Substitutions in a minibinder against gamma-glutamylcyclotransferase

The target is gamma-glutamylcyclotransferase from Pseudomonadota.

Target sequence: MTAPDLFFGYGSLVNRASHDFRAHGPAVLTGWRRMWRRSPLRPAAFLSVEPCPGVSIHGLLAEVPNGDWRALDTREGAYQRIEASAAIVPALGPVALYVMGRETSEAPSHAHPVLLSYLDVVMTGFLDLMGAAGPAHFAETTVGWDSGPIKDDRAAPLYARASAATEAGRAASDALLARLGVAALT

Starting binder sequence: MKLKVPKRPPSSKEILKEFRKEILEAYKVIYKSTYRLFRRQGVSKKKAKEYARQAAFASLKNAVKSSKNSKELLKLLKSLKKQYERLLKV

In silico complex, binder last:
Amino acid sequence: MTAPDLFFGYGSLVNRASHDFRAHGPAVLTGWRRMWRRSPLRPAAFLSVEPCPGVSIHGLLAEVPNGDWRALDTREGAYQRIEASAAIVPALGPVALYVMGRETSEAPSHAHPVLLSYLDVVMTGFLDLMGAAGPAHFAETTVGWDSGPIKDDRAAPLYARASAATEAGRAASDALLARLGVAALT
Amino acid sequence: MKLKVPKRPPSSKEILKEFRKEILEAYKVIYKSTYRLFRRQGVSKKKAKEYARQAAFASLKNAVKSSKNSKELLKLLKSLKKQYERLLKV
């Protein structure tokens, strides 16, 4: 048997119900933070990460199916794959990270907003990963909240995997946005 | 990392004293958060402590290396890591 190829999930991947990847275990990405970014290849904004000394983010390692990096890179076409093993705890060998950099993306806007249905999926995942501490950890380690309103799409979700969200996740989103003073608009 | 700024320029020794308190607190916060993550996810107490030490050190080493007083602060961080490893071993 060979060790699986791994990549680090920091957003919706943390919600195991949102995907078919095999979870390998919890991990910490040291010296990085999350940020909201919009790729020109997508109509909405999603999560990325950037170097941020002194900040660490919790997430989940996932296995690359059959070691097929080409298929995974195609699936993550709005992102660039980088080597992140040195920043990962625990040390498990090679770990990849998918990044949407500032030079290849833009801040969220009214035209290309963060989707509330997506945030709900992410909050559901962090509740599972970390319990009640999860949403606070996410809020404290994510930037880009103030570049535009969040689109409240709950009545007709635009995010394909919105069904992975729970009522607890939606409540966590509501509480997080209220704390941050961020509006969600239809 | 937040530090209080005194009314007059501090000496190198005073700078390190102010940073020691902040670095120790940040270490504790990262350690506890990481420990709880791994324990909730079924990792043994021994391994979770090991991973928490690793994550706290790595996170603060990166911040220390990017600061203006990196050499002196790195020595301090290594001392705190060593002290914490002794206190937190079981």
């Amino acid at each position: 048997m060979t060790a699986p190829d791994l990549f680090f999930g920091y957003g919706s991947l943390v919600n195991r119900a949102s995907h078919d990847f095999r979870a390998h275990g919890p991990a910490v990405l040291t010296g990085w933070r999350r940020m909201w970014r919009r790729s020109p290849l997508r109509p909405a904004a999603f999560l990325s990460v950037e170097p941020c000394p002194g900040v660490s983010i919790h997430g989940l390692l996932a296995e690359v199916p059959n070691g097929d990096w080409r298929a995974l890179d195609t699936r993550e076409g709005a992102y660039q794959r980088i080597e992140a093993s040195a920043a990962i705890v625990p040390a498990l060998g090679p770990v990849a990270l998918y990044v949407m950099g500032r030079e290849t993306s833009e801040a969220p806007s009214h035209a290309h907003p963060v989707l509330l249905s997506y945030l709900d999926v992410v909050m559901t995942g962090f509740l599972d990963l970390m319990g009640a501490a999860g949403p606070a950890h996410f809020a404290e380690t994510t930037v880009g909240w103030d570049s535009g309103p969040i689109k409240d799409d709950r009545a007709a979700p635009l995010y394909a995997r919105a069904s992975a969200a729970t009522e607890a996740g939606r409540a966590a989103s509501d509480a997080l946005l209220a704390r941050l003073g961020v509006a969600a608009l239809t | 990392m937040k530090l209080k700024v005194p009314k007059r320029p501090p000496s190198s020794k005073e700078i390190l004293k102010e940073f020691r308190k902040e670095i120790l607190e940040a270490y504790k916060v990262i350690y506890k958060s990481t420990y709880r993550l791994f324990r909730r996810q079924g990792v043994s107490k021994k391994k979770a402590k090991e991973y928490a030490r690793q994550a706290a050190f790595a996170s603060l080493k990166n911040a220390v290396k990017s600061s203006k007083n990196s050499k002196e602060l790195l020595k301090l961080l290594k001392s705190l890591k060593k002290q914490y490893e002794r206190l937190l071993k079981v």

All structures and binding changes here are predicted by a computational model, not measured.

Adding p.Arg40Lys to the binder should make binding about the same. In binder helix 1, Arg40 hydrogen-bonds to the backbone of target Leu127 and Asp128 and lies against Met130 and Gly131. Lysine keeps the charge but only the Met130 contact, which suggests that those hydrogen bonds add little. The starting design remains the baseline.

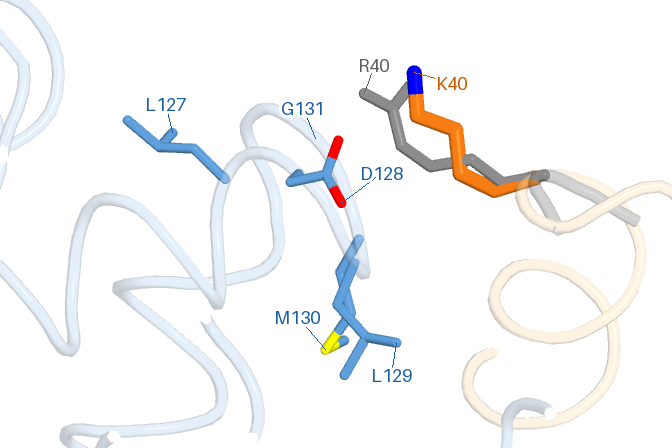
p.Arg40Lys, with the old side chain in gray, the new one in orange and target Leu127 through Gly131 in blue. In every panel, a dashed line is a polar contact in that particular model; the discussion ignores those that don't recur across predictions.

The way I see it, p.Gln41Asn + p.Asn62Gln is a predicted gain for binding. The binder's shorter Asn41 still touches target Pro26 and hydrogen-bonds to the Leu129 backbone, though it no longer packs against that leucine. In helix 2, Gln62 only grazes target Pro53, where asparagine rested, and binder Ala55 loses target Val28. These contacts do not explain the gain, and neither substitution can be credited alone. Both enter the baseline.

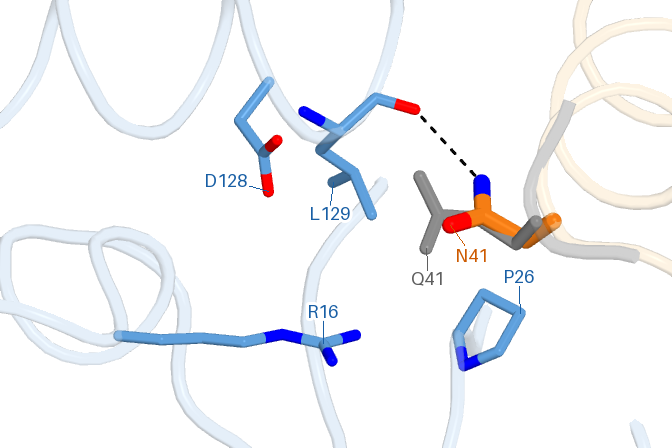
p.Gln41Asn beside target Arg16, Pro26, Asp128 and Leu129.

The p.Gln62Arg + p.Ala63Gly variant should bind the target less tightly than the baseline. Binder Arg62 reaches target Ala87 and hydrogen-bonds to the Thr30 backbone, while binder Ala55 regains target Val28. Gly63, however, lacks the methyl group that sat against target Pro53. That loss, or glycine's tendency to loosen a helix, may outweigh the new contacts. The pair is dropped.

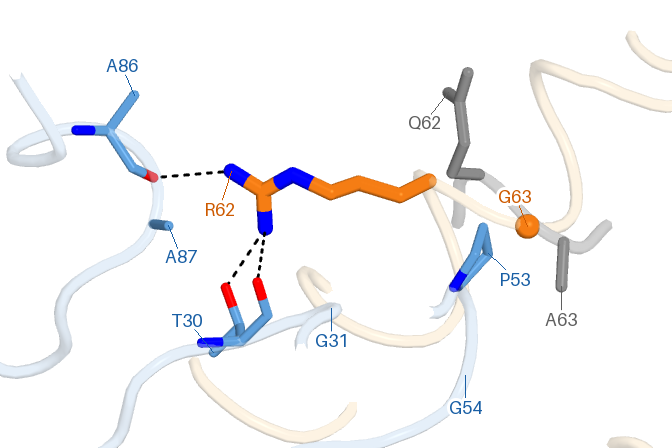
p.Gln62Arg + p.Ala63Gly near target Thr30, Pro53 and Ala87.

Under p.Gln54Glu + p.Ala55Pro, predicted binding to the target is worse. Glu54 gives up glutamine's contact with target Val89. Pro55 presses against target Val28, Thr30 and Val89, which alanine only brushed, but binder Ala63 leaves target Pro53. Proline cannot donate a backbone hydrogen bond and may distort helix 2, although the glutamate could also be responsible. Neither is kept.

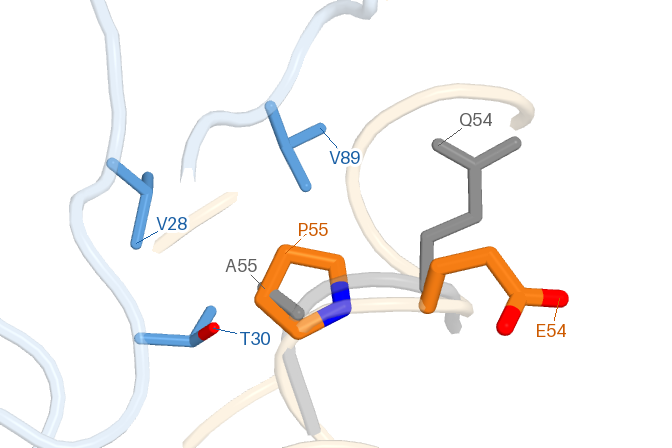
p.Gln54Glu + p.Ala55Pro with target Val28, Thr30 and Val89.

The model suggests that p.Ile15Glu + p.Val90Tyr leaves affinity for the target higher than before. Neither binder position, one in helix 1 and the other at the chain's end, touches the target consistently before or after. Elsewhere, binder Ala55 gains target Val28, and binder Gln62 gains target Thr30 and Gly31. Hydrogen bonds from binder Ser33 to target His58 and from binder Ser59 to target Gly54 disappear, as does binder Tyr51's contact with target Val89. The benefit may be indirect, and its source is unclear. Both substitutions join the baseline.

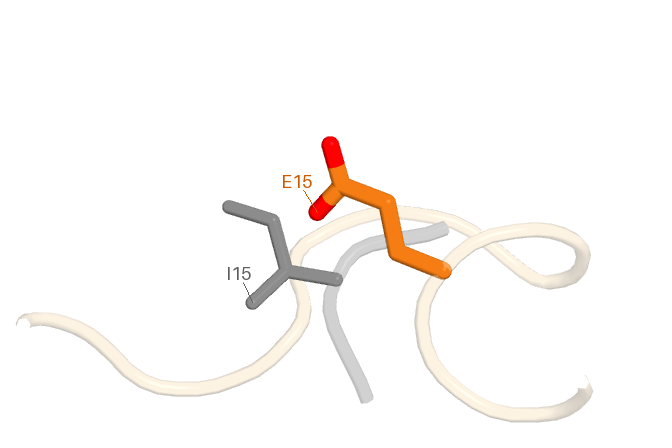
p.Ile15Glu, with the old binder overlaid on the new pose and no target residue near enough to draw.

Adding p.Leu37Glu + p.Phe38Ile to the binder should make binding much weaker. In the baseline, binder Leu37 nestles among target Pro26, His58 and Leu129, and binder Phe38 covers target Pro26, Ala27 and Pro90. The variant cannot be placed reliably on the target, so its contacts are unknown. A charge in this largely nonpolar patch is probably costly, as may be the loss of the aromatic ring. The baseline stands.

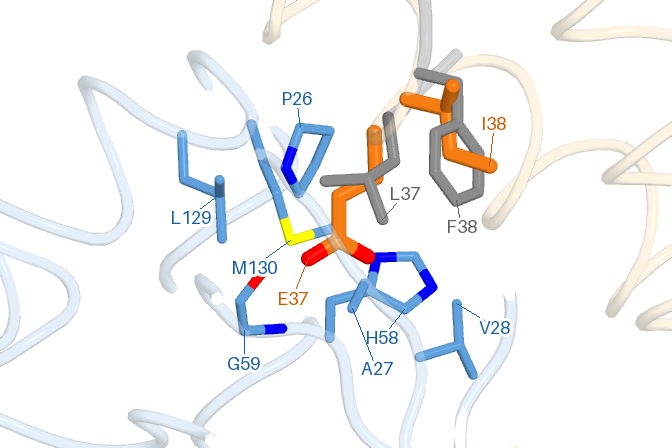
p.Leu37Glu + p.Phe38Ile overlaid on the earlier pose, near target Pro26, Ala27, His58 and Leu129.

As I read the prediction, p.Ile23Leu is a loss for binding. Neither side chain at this helix 1 position makes a lasting target contact, and binder Tyr51 even recovers target Val89. The contacts offer no explanation, though altered packing within the binder is possible. Ile23 stays.

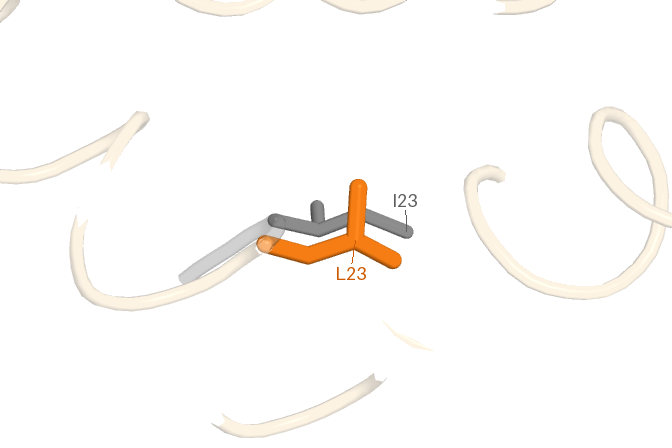
p.Ile23Leu, with no target residue close enough to show.

The p.Arg40Leu + p.Ser59His variant should bind the target about as well as the baseline. Leu40, like the earlier lysine, retains only target Met130 and loses arginine's hydrogen bonds. In helix 2, His59 preserves serine's hydrogen bond to target Ser56 and adds contact with Gly54 and Val55. Binder position 40 again looks tolerant, although opposing effects could be cancelling. Neither substitution is adopted.

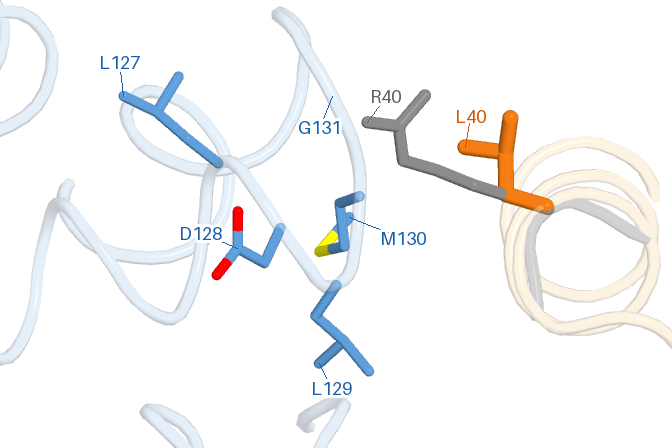
p.Arg40Leu alongside target Leu127 through Gly131.

Under p.Ser66Tyr, modelled binding is essentially unaffected. Serine and tyrosine at this helix 2 position both rest against target Pro53. The large ring finds no additional partner, which may be why it brings no benefit. The binder keeps Ser66.

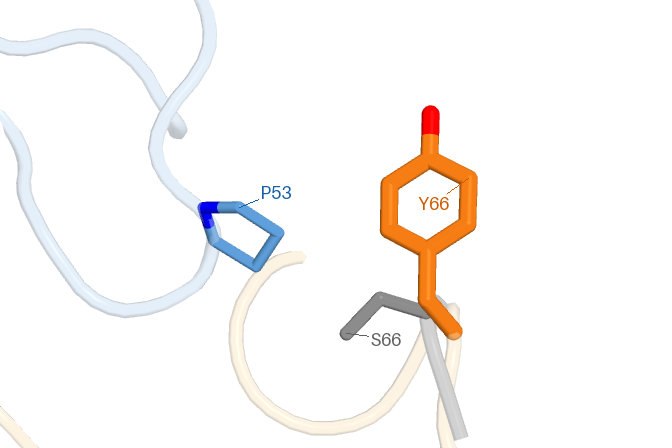
p.Ser66Tyr next to target Pro53.

The model suggests that p.Ser59Asp raises affinity for the target. Asp59 maintains the hydrogen bond to target Ser56 and adds contact with Thr30. The binder shifts, bringing its Val43 against target Pro26 and its Leu76 against target Pro53, while its Gln54 hydrogen-bonds to the backbone of target Ala91. In exchange, binder Arg40, Ala55 and Gln62 lose target Gly131, Val28 and Thr30, respectively. A carboxylate is a good acceptor for a serine hydroxyl, and the gain plausibly reflects both that fit and the new seating. Asp59 enters the baseline.

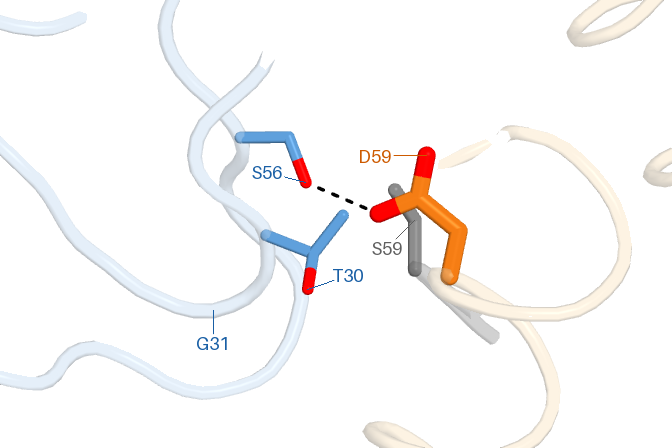
p.Ser59Asp with target Thr30, Gly31 and Ser56.

Adding p.Ala55Trp + p.Gln83Leu is expected to weaken binding greatly. Binder Ala55 sits against target Val89, and Gln83 in binder helix 3 hydrogen-bonds to the backbone of target Ser56. No dependable bound arrangement emerges for the variant. Tryptophan may be too bulky for alanine's space, and leucine's side chain cannot form the hydrogen bond, so either could be at fault. Both are discarded.

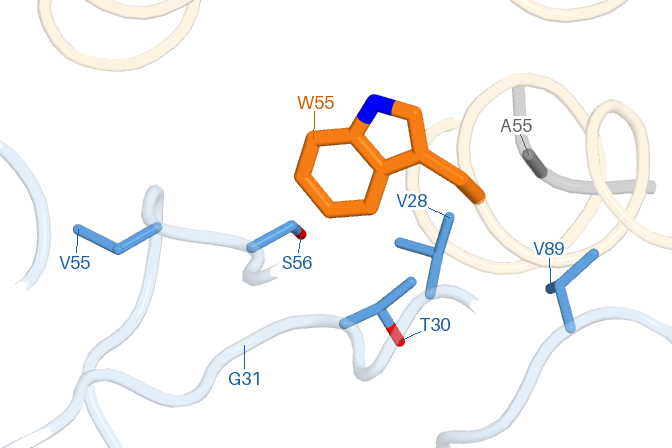
p.Ala55Trp superimposed on the earlier pose, among target Val28, Thr30, Ser56 and Val89.

The way I see it, p.Leu76Tyr + p.Leu87Arg is a large predicted loss for binding. In helix 3, binder Leu76 lies on target Pro53 and Gly54, and binder Leu87 fits among target His58, Met130 and His137. Neither replacement holds a steady contact. The binder moves, making new helix 2 contacts with target Thr30 and Gly54 but losing others, including its hydrogen bond to target Ala91. A bulky ring or a charge probably fits poorly where these leucines sit. The baseline retains both leucines.

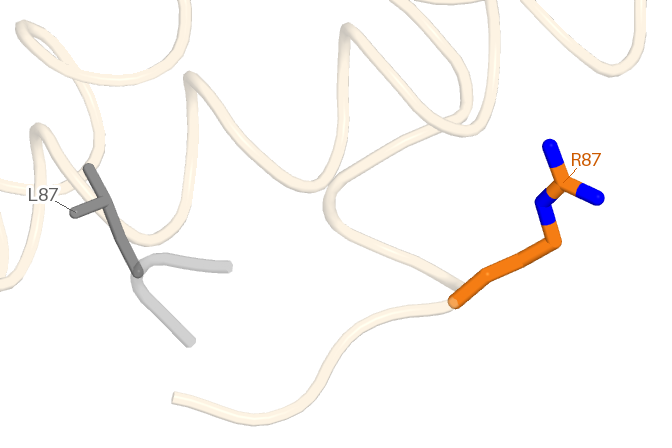
p.Leu87Arg, with the old binder overlaid on the new pose and no target residue within drawing range.

The p.Phe38Leu + p.Leu87Lys variant should bind the target far less tightly than the baseline. Leu38 keeps target Pro26 but no longer reaches Pro90, and Lys87 loses all of leucine's contacts. As the pose shifts, binder Gln54 releases target Val89 and Ala91, and binder Asp59 trades target Thr30 for Gly54. A positive charge at binder position 87 again accompanies a large loss, suggesting a need for a nonpolar side chain, though neither variant isolates it. The pair is set aside.

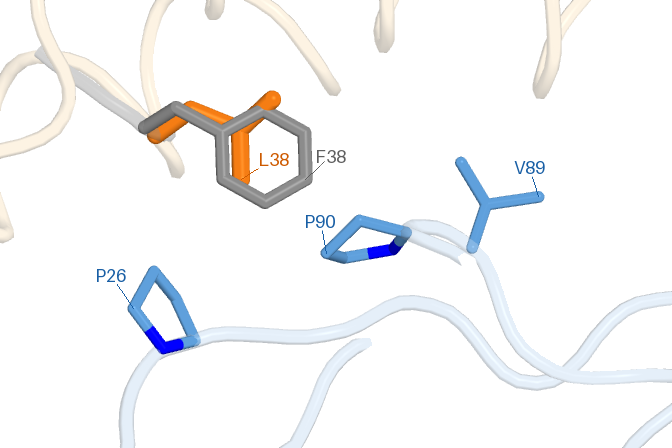
p.Phe38Leu facing target Pro26, Val89 and Pro90.

Under p.Asp59Ser + p.Tyr90Phe, computed binding is far worse. Ser59 still hydrogen-bonds to target Ser56 but loses Thr30. Binder Tyr90 lies against target Ala132, Ala133 and Ala136 in the current baseline, whereas Phe90 finds no stable contact here. The binder shifts, and its Val43, Gln54 and Leu76 lose the contacts that arrived with aspartate, while its Ser33 and Arg40 recover older ones. Undoing that seating is a likely cause. The baseline is unchanged.

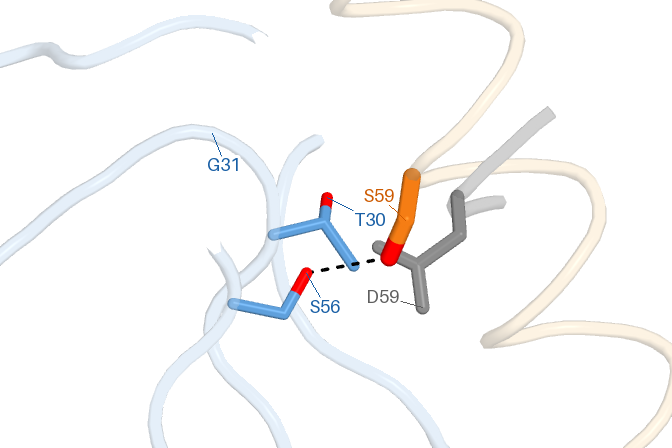
p.Asp59Ser beside target Thr30, Gly31 and Ser56.

The model suggests that p.Gln62Asn + p.Tyr90Phe leaves affinity roughly where it was. Asn62 only skims the surface around target Gly31, where glutamine made firmer contact. This time Phe90 keeps tyrosine's contacts with target Ala132, Ala133 and Ala136. The hydroxyl therefore seems dispensable on this nonpolar patch, which points toward p.Asp59Ser as the main problem in the previous variant. Neither substitution is carried forward.

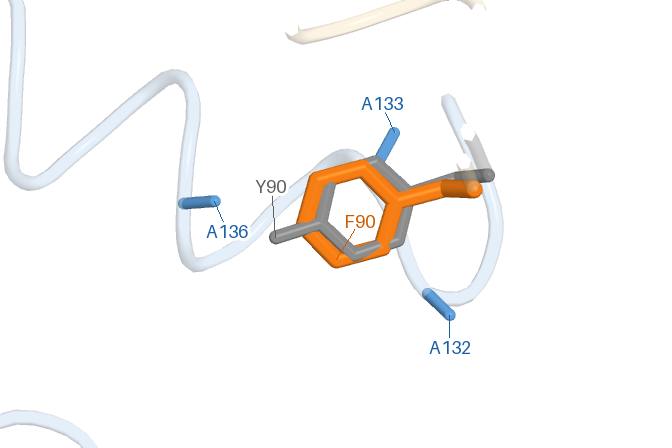
p.Tyr90Phe with target Ala132, Ala133 and Ala136.

Adding p.Leu37Ile + p.Asp59Ser to the binder should make binding weaker. Ile37, branched closer to the backbone, keeps target His58 but exchanges Pro26 and Leu129 for Met130. Ser59 again loses target Thr30. Binder Thr34, Arg36 and Phe38 gain contacts, yet binder Gln54 loses its hydrogen bond to target Ala91, and binder Leu76 leaves target Pro53 and Gly54. The repeated pattern implicates the loss of aspartate, though isoleucine may contribute. Neither is kept.

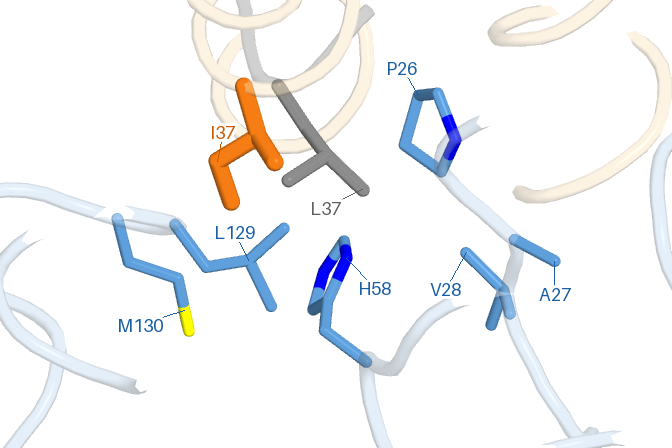
p.Leu37Ile among target Pro26, His58, Leu129 and Met130.

The best design overall carries p.Ile15Glu + p.Gln41Asn + p.Ser59Asp + p.Asn62Gln + p.Val90Tyr. It is predicted to bind far better than the starting binder, and its interface is modelled with confidence.

Final binder sequence: MKLKVPKRPPSSKEELKEFRKEILEAYKVIYKSTYRLFRRNGVSKKKAKEYARQAAFADLKQAVKSSKNSKELLKLLKSLKKQYERLLKY

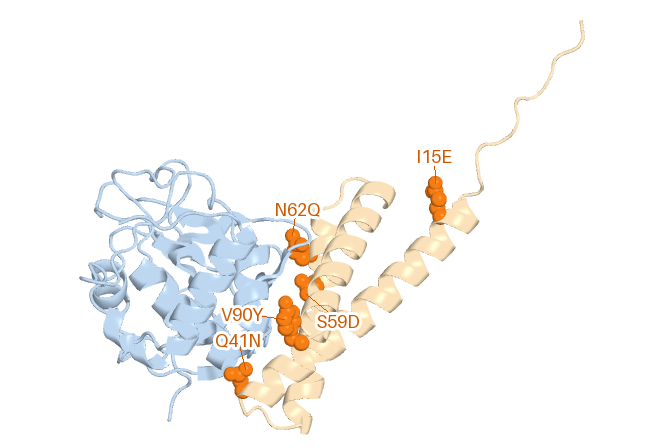
The whole final complex, with the target in pale blue, the binder in pale orange and side chains that differ from the start as orange spheres.

The predictions favor nonpolar anchors on binder helices 1 and 3. Binder Leu37 and Phe38 cover the target patch formed by Pro26, His58, Pro90 and Leu129. Binder Leu76 meets target Pro53 and Gly54, and binder Leu87 meets target His58, Met130 and His137. At binder position 90, either tyrosine or phenylalanine can lie across the target's alanines.

Among polar side chains, the best-supported preference is aspartate at binder position 59, beside target Thr30 and Ser56. Binder Asn41, Gln54, Ser79 and Gln83 hydrogen-bond to the target backbone, and binder Arg86 forms a salt bridge with target Glu140, though their individual worth is untested. Binder positions 40 and 66 tolerate the replacements tried, and position 62 appears to accept either amide.

The predictions argue against charge at binder positions 37 and 87, smaller aliphatic side chains at 38, added bulk at 55 and 76, and proline or glycine within helix 2. These cautions are inferred from paired substitutions, so each is less certain than the preference for Asp59. Positions away from the interface also deserve care, since even exchanging binder Ile23 for leucine lowers predicted binding.